# Edits to a minibinder against an archaeal TIGR00725 family protein

Target, a TIGR00725 family protein from Archaea: MKLKIGVMGSHEEPINKTLIKKSQQIGKAIAENDCILVNGATTGLPDEAAYGAKKNNGFVLGISPAHDYKEHIKKYKLPIKNYDTIVYTGFGFNLRNIVNIRTSDGVIFLRGSMGTLNEFTIAYEDKKIIGILEHFGGVSEFIDEIIEICKKYTGAKIIYESDPEELVKKLVKEIKKRNSR

Starting binder: GRKLPLQMRDPDGEVVVRFSIEIRNGATLEQARELLVDAARRSFGSPDDTDSIDFAEDEDELRALQARLAR

Predicted structure:
Amino acid sequence: MKLKIGVMGSHEEPINKTLIKKSQQIGKAIAENDCILVNGATTGLPDEAAYGAKKNNGFVLGISPAHDYKEHIKKYKLPIKNYDTIVYTGFGFNLRNIVNIRTSDGVIFLRGSMGTLNEFTIAYEDKKIIGILEHFGGVSEFIDEIIEICKKYTGAKIIYESDPEELVKKLVKEIKKRNSR
Amino acid sequence: GRKLPLQMRDPDGEVVVRFSIEIRNGATLEQARELLVDAARRSFGSPDDTDSIDFAEDEDELRALQARLAR
Repeated sequence: MKLKIGVMGSHEEPINKTLIKKSQQIGKAIAENDCILVNGATTGLPDEAAYGAKKNNGFVLGISPAHDYKEHIKKYKLPIKNYDTIVYTGFGFNLRNIVNIRTSDGVIFLRGSMGTLNEFTIAYEDKKIIGILEHFGGVSEFIDEIIEICKKYTGAKIIYESDPEELVKKLVKEIKKRNSR
Repeated sequence: GRKLPLQMRDPDGEVVVRFSIEIRNGATLEQARELLVDAARRSFGSPDDTDSIDFAEDEDELRALQARLAR
């Protein structure tokens, strides 16, 4: 099975052209590295990454909080356009985050706020290989400070990079290195 | 798109999770099956692989499997 790269980030914030472009470049890089893009099937930057992957012949898996298609569309008002397949967990947003993280071989964080921080702590505790897009704003800018305050080492590997293509390349390299041990 | 249901049982036979996966945009049945099973195992599988996974092509088939296993 191809490697799965999770993409988490802002879904309720106003987004501008620069945020859209860099998010789509993350998706493009995932597709070009022959990886599956995984996200929470949410609007915002994760959906822009899904679009970038699809535009570049990538495969996209969504992990929905909803029980089924009807709840996904009507209750949660979540997108379907950029997804080759969608898993319906029925767990709501918070419990769904566990599935989203655990199905991923590595995860990338784009900006975000409390929900994104929730996803980061799950990934960090699960010792995932983590990519953070630098100089992109949001809670992702404060990850080092949060770790320093908590003083907890879990064995997670964190890669900081400001260029989308380099971030994905380094992340995939680390995942493959870990898998070869 | 087509929906594929799954359930996972613990070693005592109790259902602990139910997922489904929708096939869209050129995904194959086999790809969807692999992704759904993998998501369930990674999220809720026992470290020693003592859980069982029932996978079916629709809800009626899954229900029929559940009925057989309860006997």

All structures and binding effects here were computed, not measured, and may be mistaken.

1. The first variant was I21R+D38A+A39S. On binder strand 2, I21 lay against target T85 and V87. In helix 1, D38 touched target M1 and formed a salt bridge with K4, while A39 grazed target V99 and T103. The variant ranked far below the starting design, which remained the current lead. It could not be placed reliably; burying a charge and losing the salt bridge were both plausible causes.

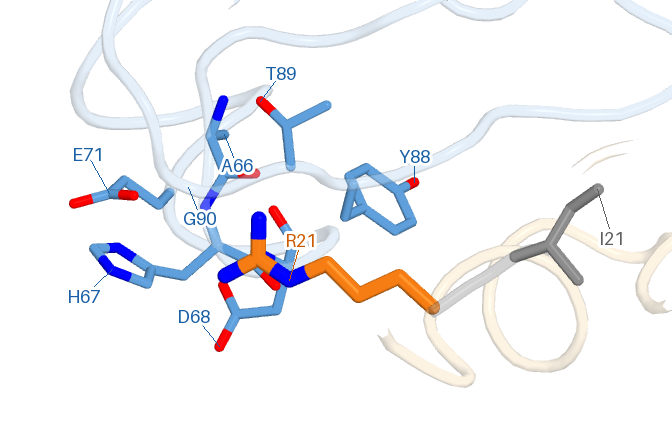
I21R overlaid on the earlier pose, with the old side chain gray, the new one orange and target residues, including H67, Y88 and T89, blue. The close-ups each come from a single predicted structure, whose polar contacts are dashed; a bond that most other predictions lack is treated as absent in the text.

2. In R18M+E34F+R42T, binder R18 and E34 had only brushed target T89 and M1, respectively. R42, in helix 1, had lain against target R102 and T103, hydrogen-bonded to the T103 backbone and paired with D105, despite nearby positive K4 and K128. Predicted affinity was lower. F34 gained packing on target M1 and T42 bonded to the target R102 backbone, but the D105 salt bridge was gone, perhaps the main cost.

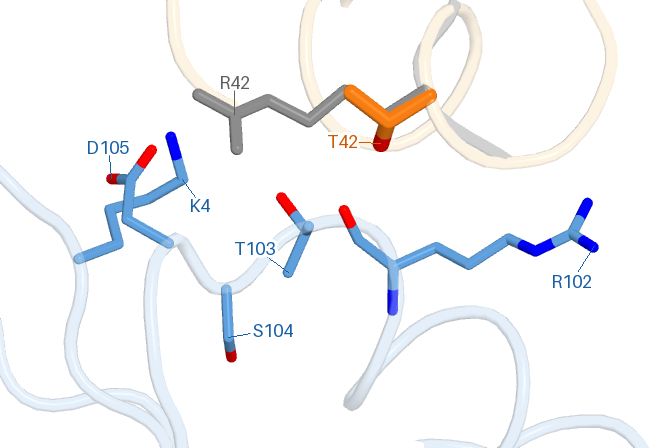
R42T beside target K4, R102, T103 and D105.

3. Next came R24Q+Q31L+R42K. Binder loop residue R24 had touched target I80, D84 and I86, bonding to the backbones of the first two. Q31 had rested on target F59, and R42 had paired with target D105. This variant ranked lower and gave no dependable pose. Lysine preserved the charge at 42 but may not have reproduced arginine's hydrogen bonds, though either other edit could have been responsible.

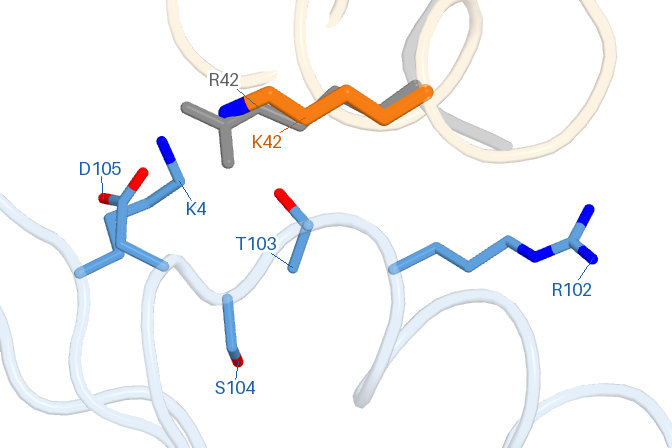
R42K with target R102, T103 and D105.

4. D12R reversed the charge of a binder loop residue that had no persistent target contact. It was predicted to be helpful and became the current lead. R12 also stayed off the target, although binder R24 gained a hydrogen bond to the target Y83 backbone. The contacts offered no direct explanation.

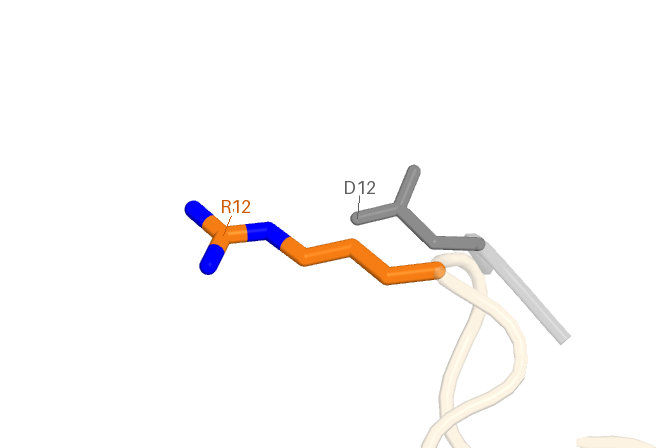
D12R, with no target residue near enough to show.

5. K3R+A32L+E34N altered binder K3, on strand 1 against target Y69, and two helix 1 residues: A32, just reaching target T85, and E34, now against target M1. The result was a large predicted loss. No reliable complex emerged, so crowding by leucine in an alanine-sized space was only one possible explanation.

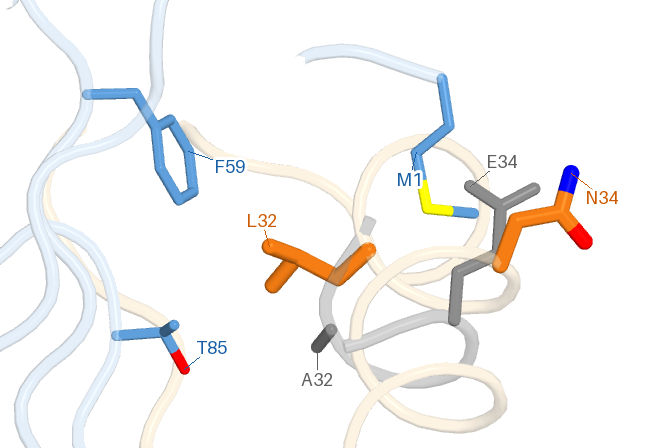
A32L and E34N near target M1, F59 and T85.

6. L36Y put an aromatic ring in helix 1, where leucine had packed against target V87. The variant was predicted to bind more weakly. Y36 hardly reached that valine, and binder I21 and R24 lost packing on target T85 and I86, respectively. Tyrosine was probably too bulky to settle there without disturbing its neighbours.

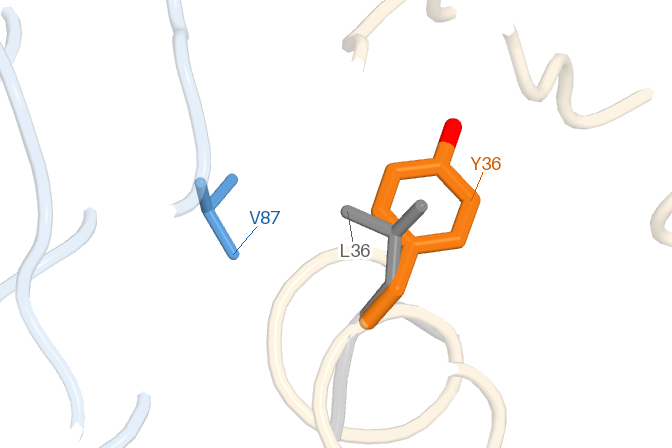
L36Y next to target V87.

7. S20A+E22K+A27Y changed strand 2 and the following loop. Binder S20 and E22 had made backbone hydrogen bonds with target Y88 and I86, respectively, pairing strand with strand. E22 had also packed against and bonded to target Y88, and A27 had nestled against target F59 and D84. Predicted affinity was far lower, with no trustworthy pose. Either the charge reversal or the bulk at 27 might have disrupted the pairing.

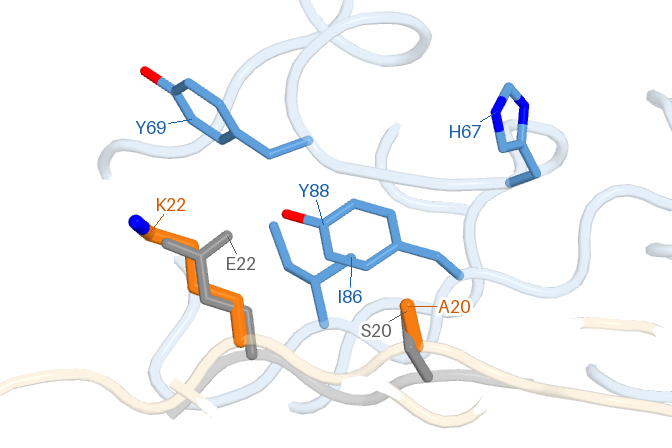
E22K and S20A with target H67, Y69, I86 and Y88.

8. I21L shifted the branch point of the strand 2 side chain that rested on target T85 and V87. It ranked below the current lead. Leucine only skimmed target I86, V87 and Y88, and binder R24 lost its packing on target I86. The position seemed to prefer a beta-branched residue, which suits a strand and holds its bulk near the backbone.

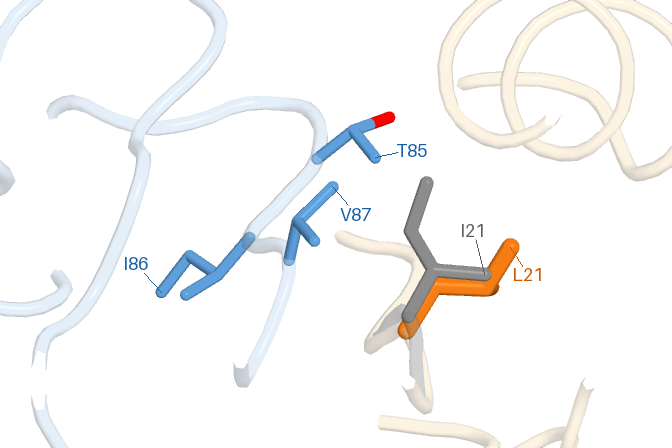
I21L opposite target T85, I86 and V87.

9. E22F replaced the strand 2 glutamate that bonded to target Y88 and paired with the I86 backbone. The edit was predicted to be very harmful. The ring packed among target Y69, I80, I86 and Y88, and backbone pairing survived, but the bond to Y88 vanished and binder R24 lost its hold on target I80. Extra hydrophobic contact apparently could not repay those specific interactions.

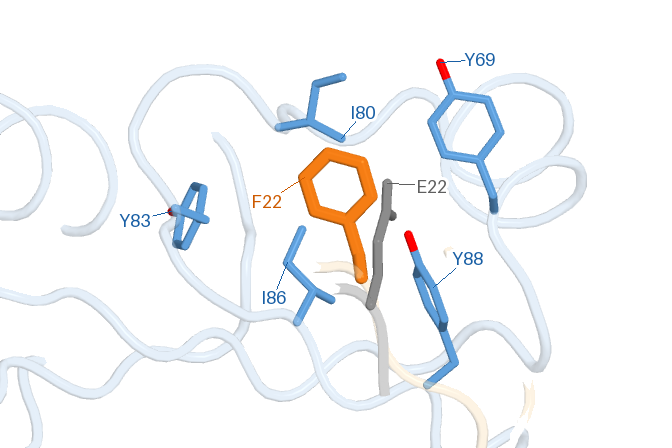
E22F among target Y69, I80, I86 and Y88.

10. F19P removed a strand 2 ring that had covered target V87, T89, F91 and V99. The variant ranked far lower and had no well-defined binding pose. Proline restricts the backbone and lacks an amide hydrogen, so it probably distorted the strand that paired with the target.

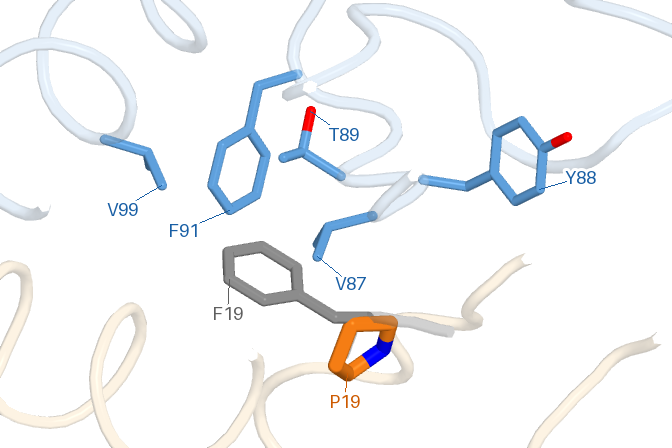
F19P near target V87, T89, F91 and V99.

11. F19L offered the same largely hydrophobic target patch a smaller, aliphatic side chain. Predicted affinity was higher, and this became the current lead. L19 kept packing on target T89 and F91 but not on V87 or V99. The ring appeared dispensable, though the reduced contact did not explain the gain.

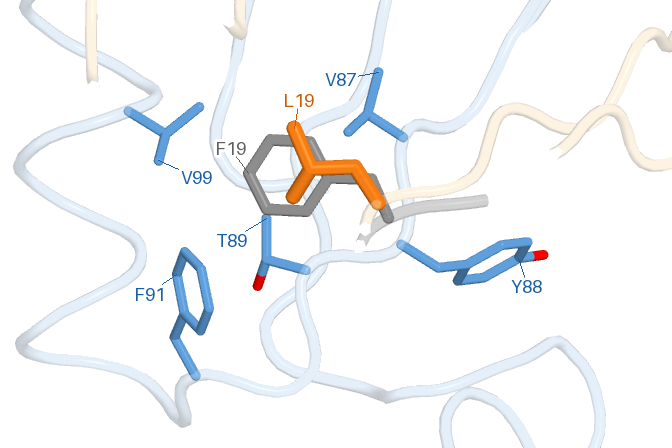
F19L near target V87, T89, F91 and V99.

12. F44L made the same substitution in binder helix 1, where the ring had touched target F91 and V99. Here the variant was predicted to bind much more weakly. L44 reached only target F91. With binder position 19 already withdrawn from target V99, the edit may have left that valine poorly covered.

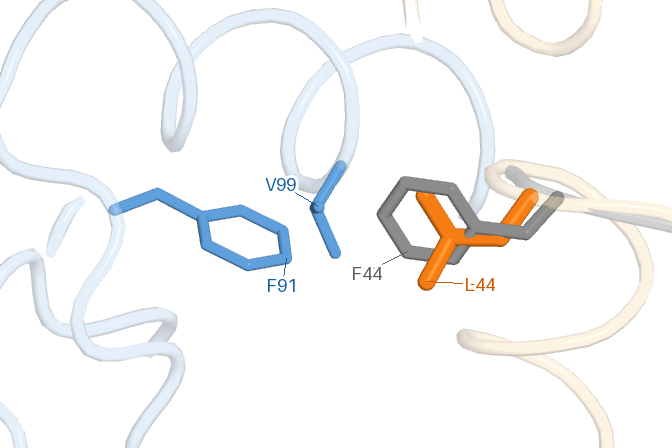
F44L beside target F91 and V99.

13. In Q7L+S20V+Q66E, only binder S20 had engaged the target, through its backbone bond with Y88; Q7 on strand 1 and Q66 in helix 2 had made no lasting contact. A predicted gain made this the current lead. V20 kept the bond and added packing on target Y88, while L7 and E66 stayed clear and binder L19 slipped off target F91. Valine's hydrophobicity and strand preference could explain the gain, but the edit was never tested alone.

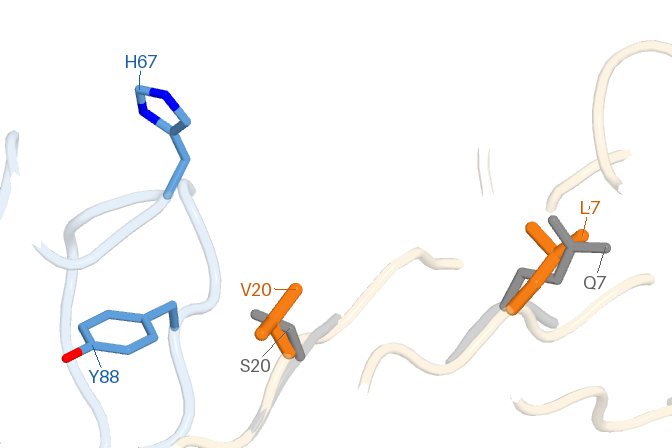
S20V and Q7L with target H67 and Y88.

14. S46D added a negative charge at a binder loop position with no stable target contact. It ranked lower. D46 likewise made none, while binder L19 regained target F91 and binder S43 recovered a backbone hydrogen bond to target R102. These contacts did not account for the loss.

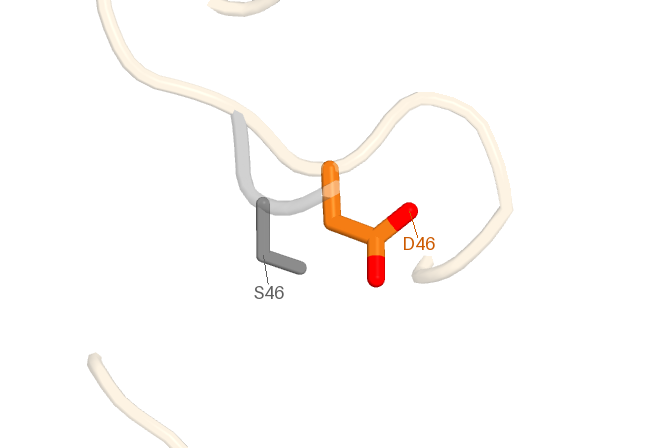
S46D, with no target residue within drawing range.

15. I21V+L36S+I53V trimmed three binder side chains: I21, against target T85 and V87; L36, against target V87; and I53, off the interface on strand 3. The combination was predicted to be roughly harmless, and the current lead stood. V21 and S36 made only glancing contacts, while binder K3 and L35 gained packing on target Y69 and I36, respectively. Those additions may have offset the looser fit.

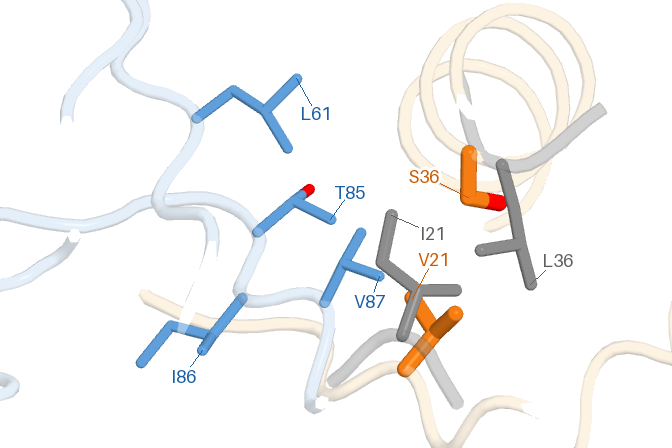
I21V and L36S facing target L61, T85, I86 and V87.

16. S52T+L62F+L69P changed one residue on binder strand 3 and two in helix 2, none in sustained contact with the target. Predicted affinity fell. The new residues also stayed off the interface, so the contacts gave no explanation, although proline might have destabilized helix 2.

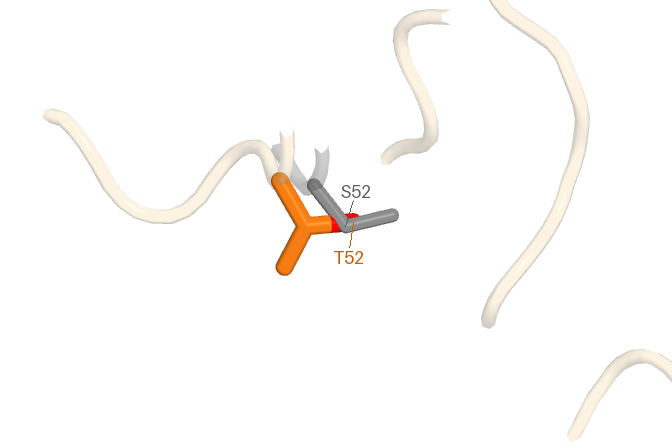
S52T, with no target residue close enough to appear.

17. K3E+P5F+I21V combined two strand 1 edits with the shorter side chain at 21. Binder K3 had only grazed target Y69, P5 had made no regular contact, and I21 had lain on target T85 and V87. The variant was predicted to bind more tightly and became the current lead. E3 brushed target Y88, F5 stayed clear, and V21 retained isoleucine's packing. That fitted a preference for beta branching but did not reveal which edit helped.

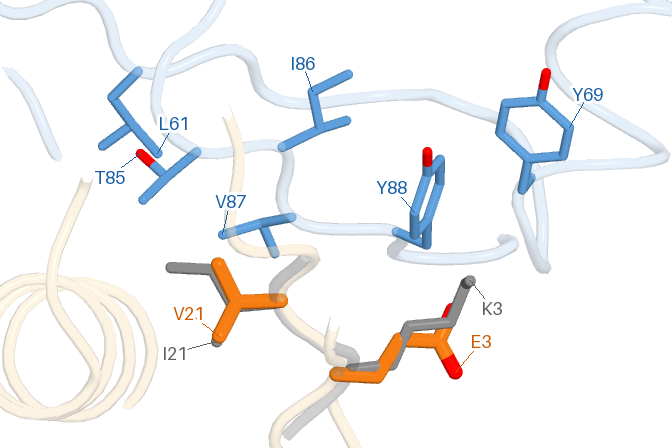
I21V and K3E with target Y69, T85, V87 and Y88.

The best design overall carried K3E+P5F+Q7L+D12R+F19L+S20V+I21V+Q66E. It ranked far higher than the start and had a confidently predicted interface.

Final binder: GRELFLLMRDPRGEVVVRLVVEIRNGATLEQARELLVDAARRSFGSPDDTDSIDFAEDEDELRALEARLAR

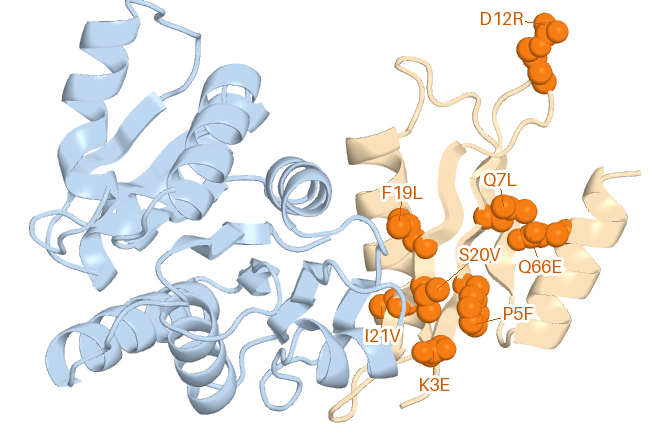
The final complex, with the target pale blue, the binder pale orange and side chains that differ from the start as orange spheres.

The predictions favored a binder whose strand 2 paired with the target's I86–Y88 strand. Leucine outranked phenylalanine at binder position 19, beta-branched hydrophobic residues suited 21 and probably 20, and glutamate at 22 supplied a hydrogen bond to target Y88. In the next loop, binder R24 and N25 held the target backbone between I80 and D84. From helix 1, Q31 and L35 covered target F59, and the F44 ring spanned target F91 and V99. Binder D38 and R42 formed salt bridges with target K4 and D105, though neither was edited alone.

The predictions disfavored proline at binder position 19, leucine at 21 or 44, and an aromatic ring at 22 or 36. Evidence from combined edits also argued, less firmly, against a charge at 21, bulk at 27 or 32, and replacing R42.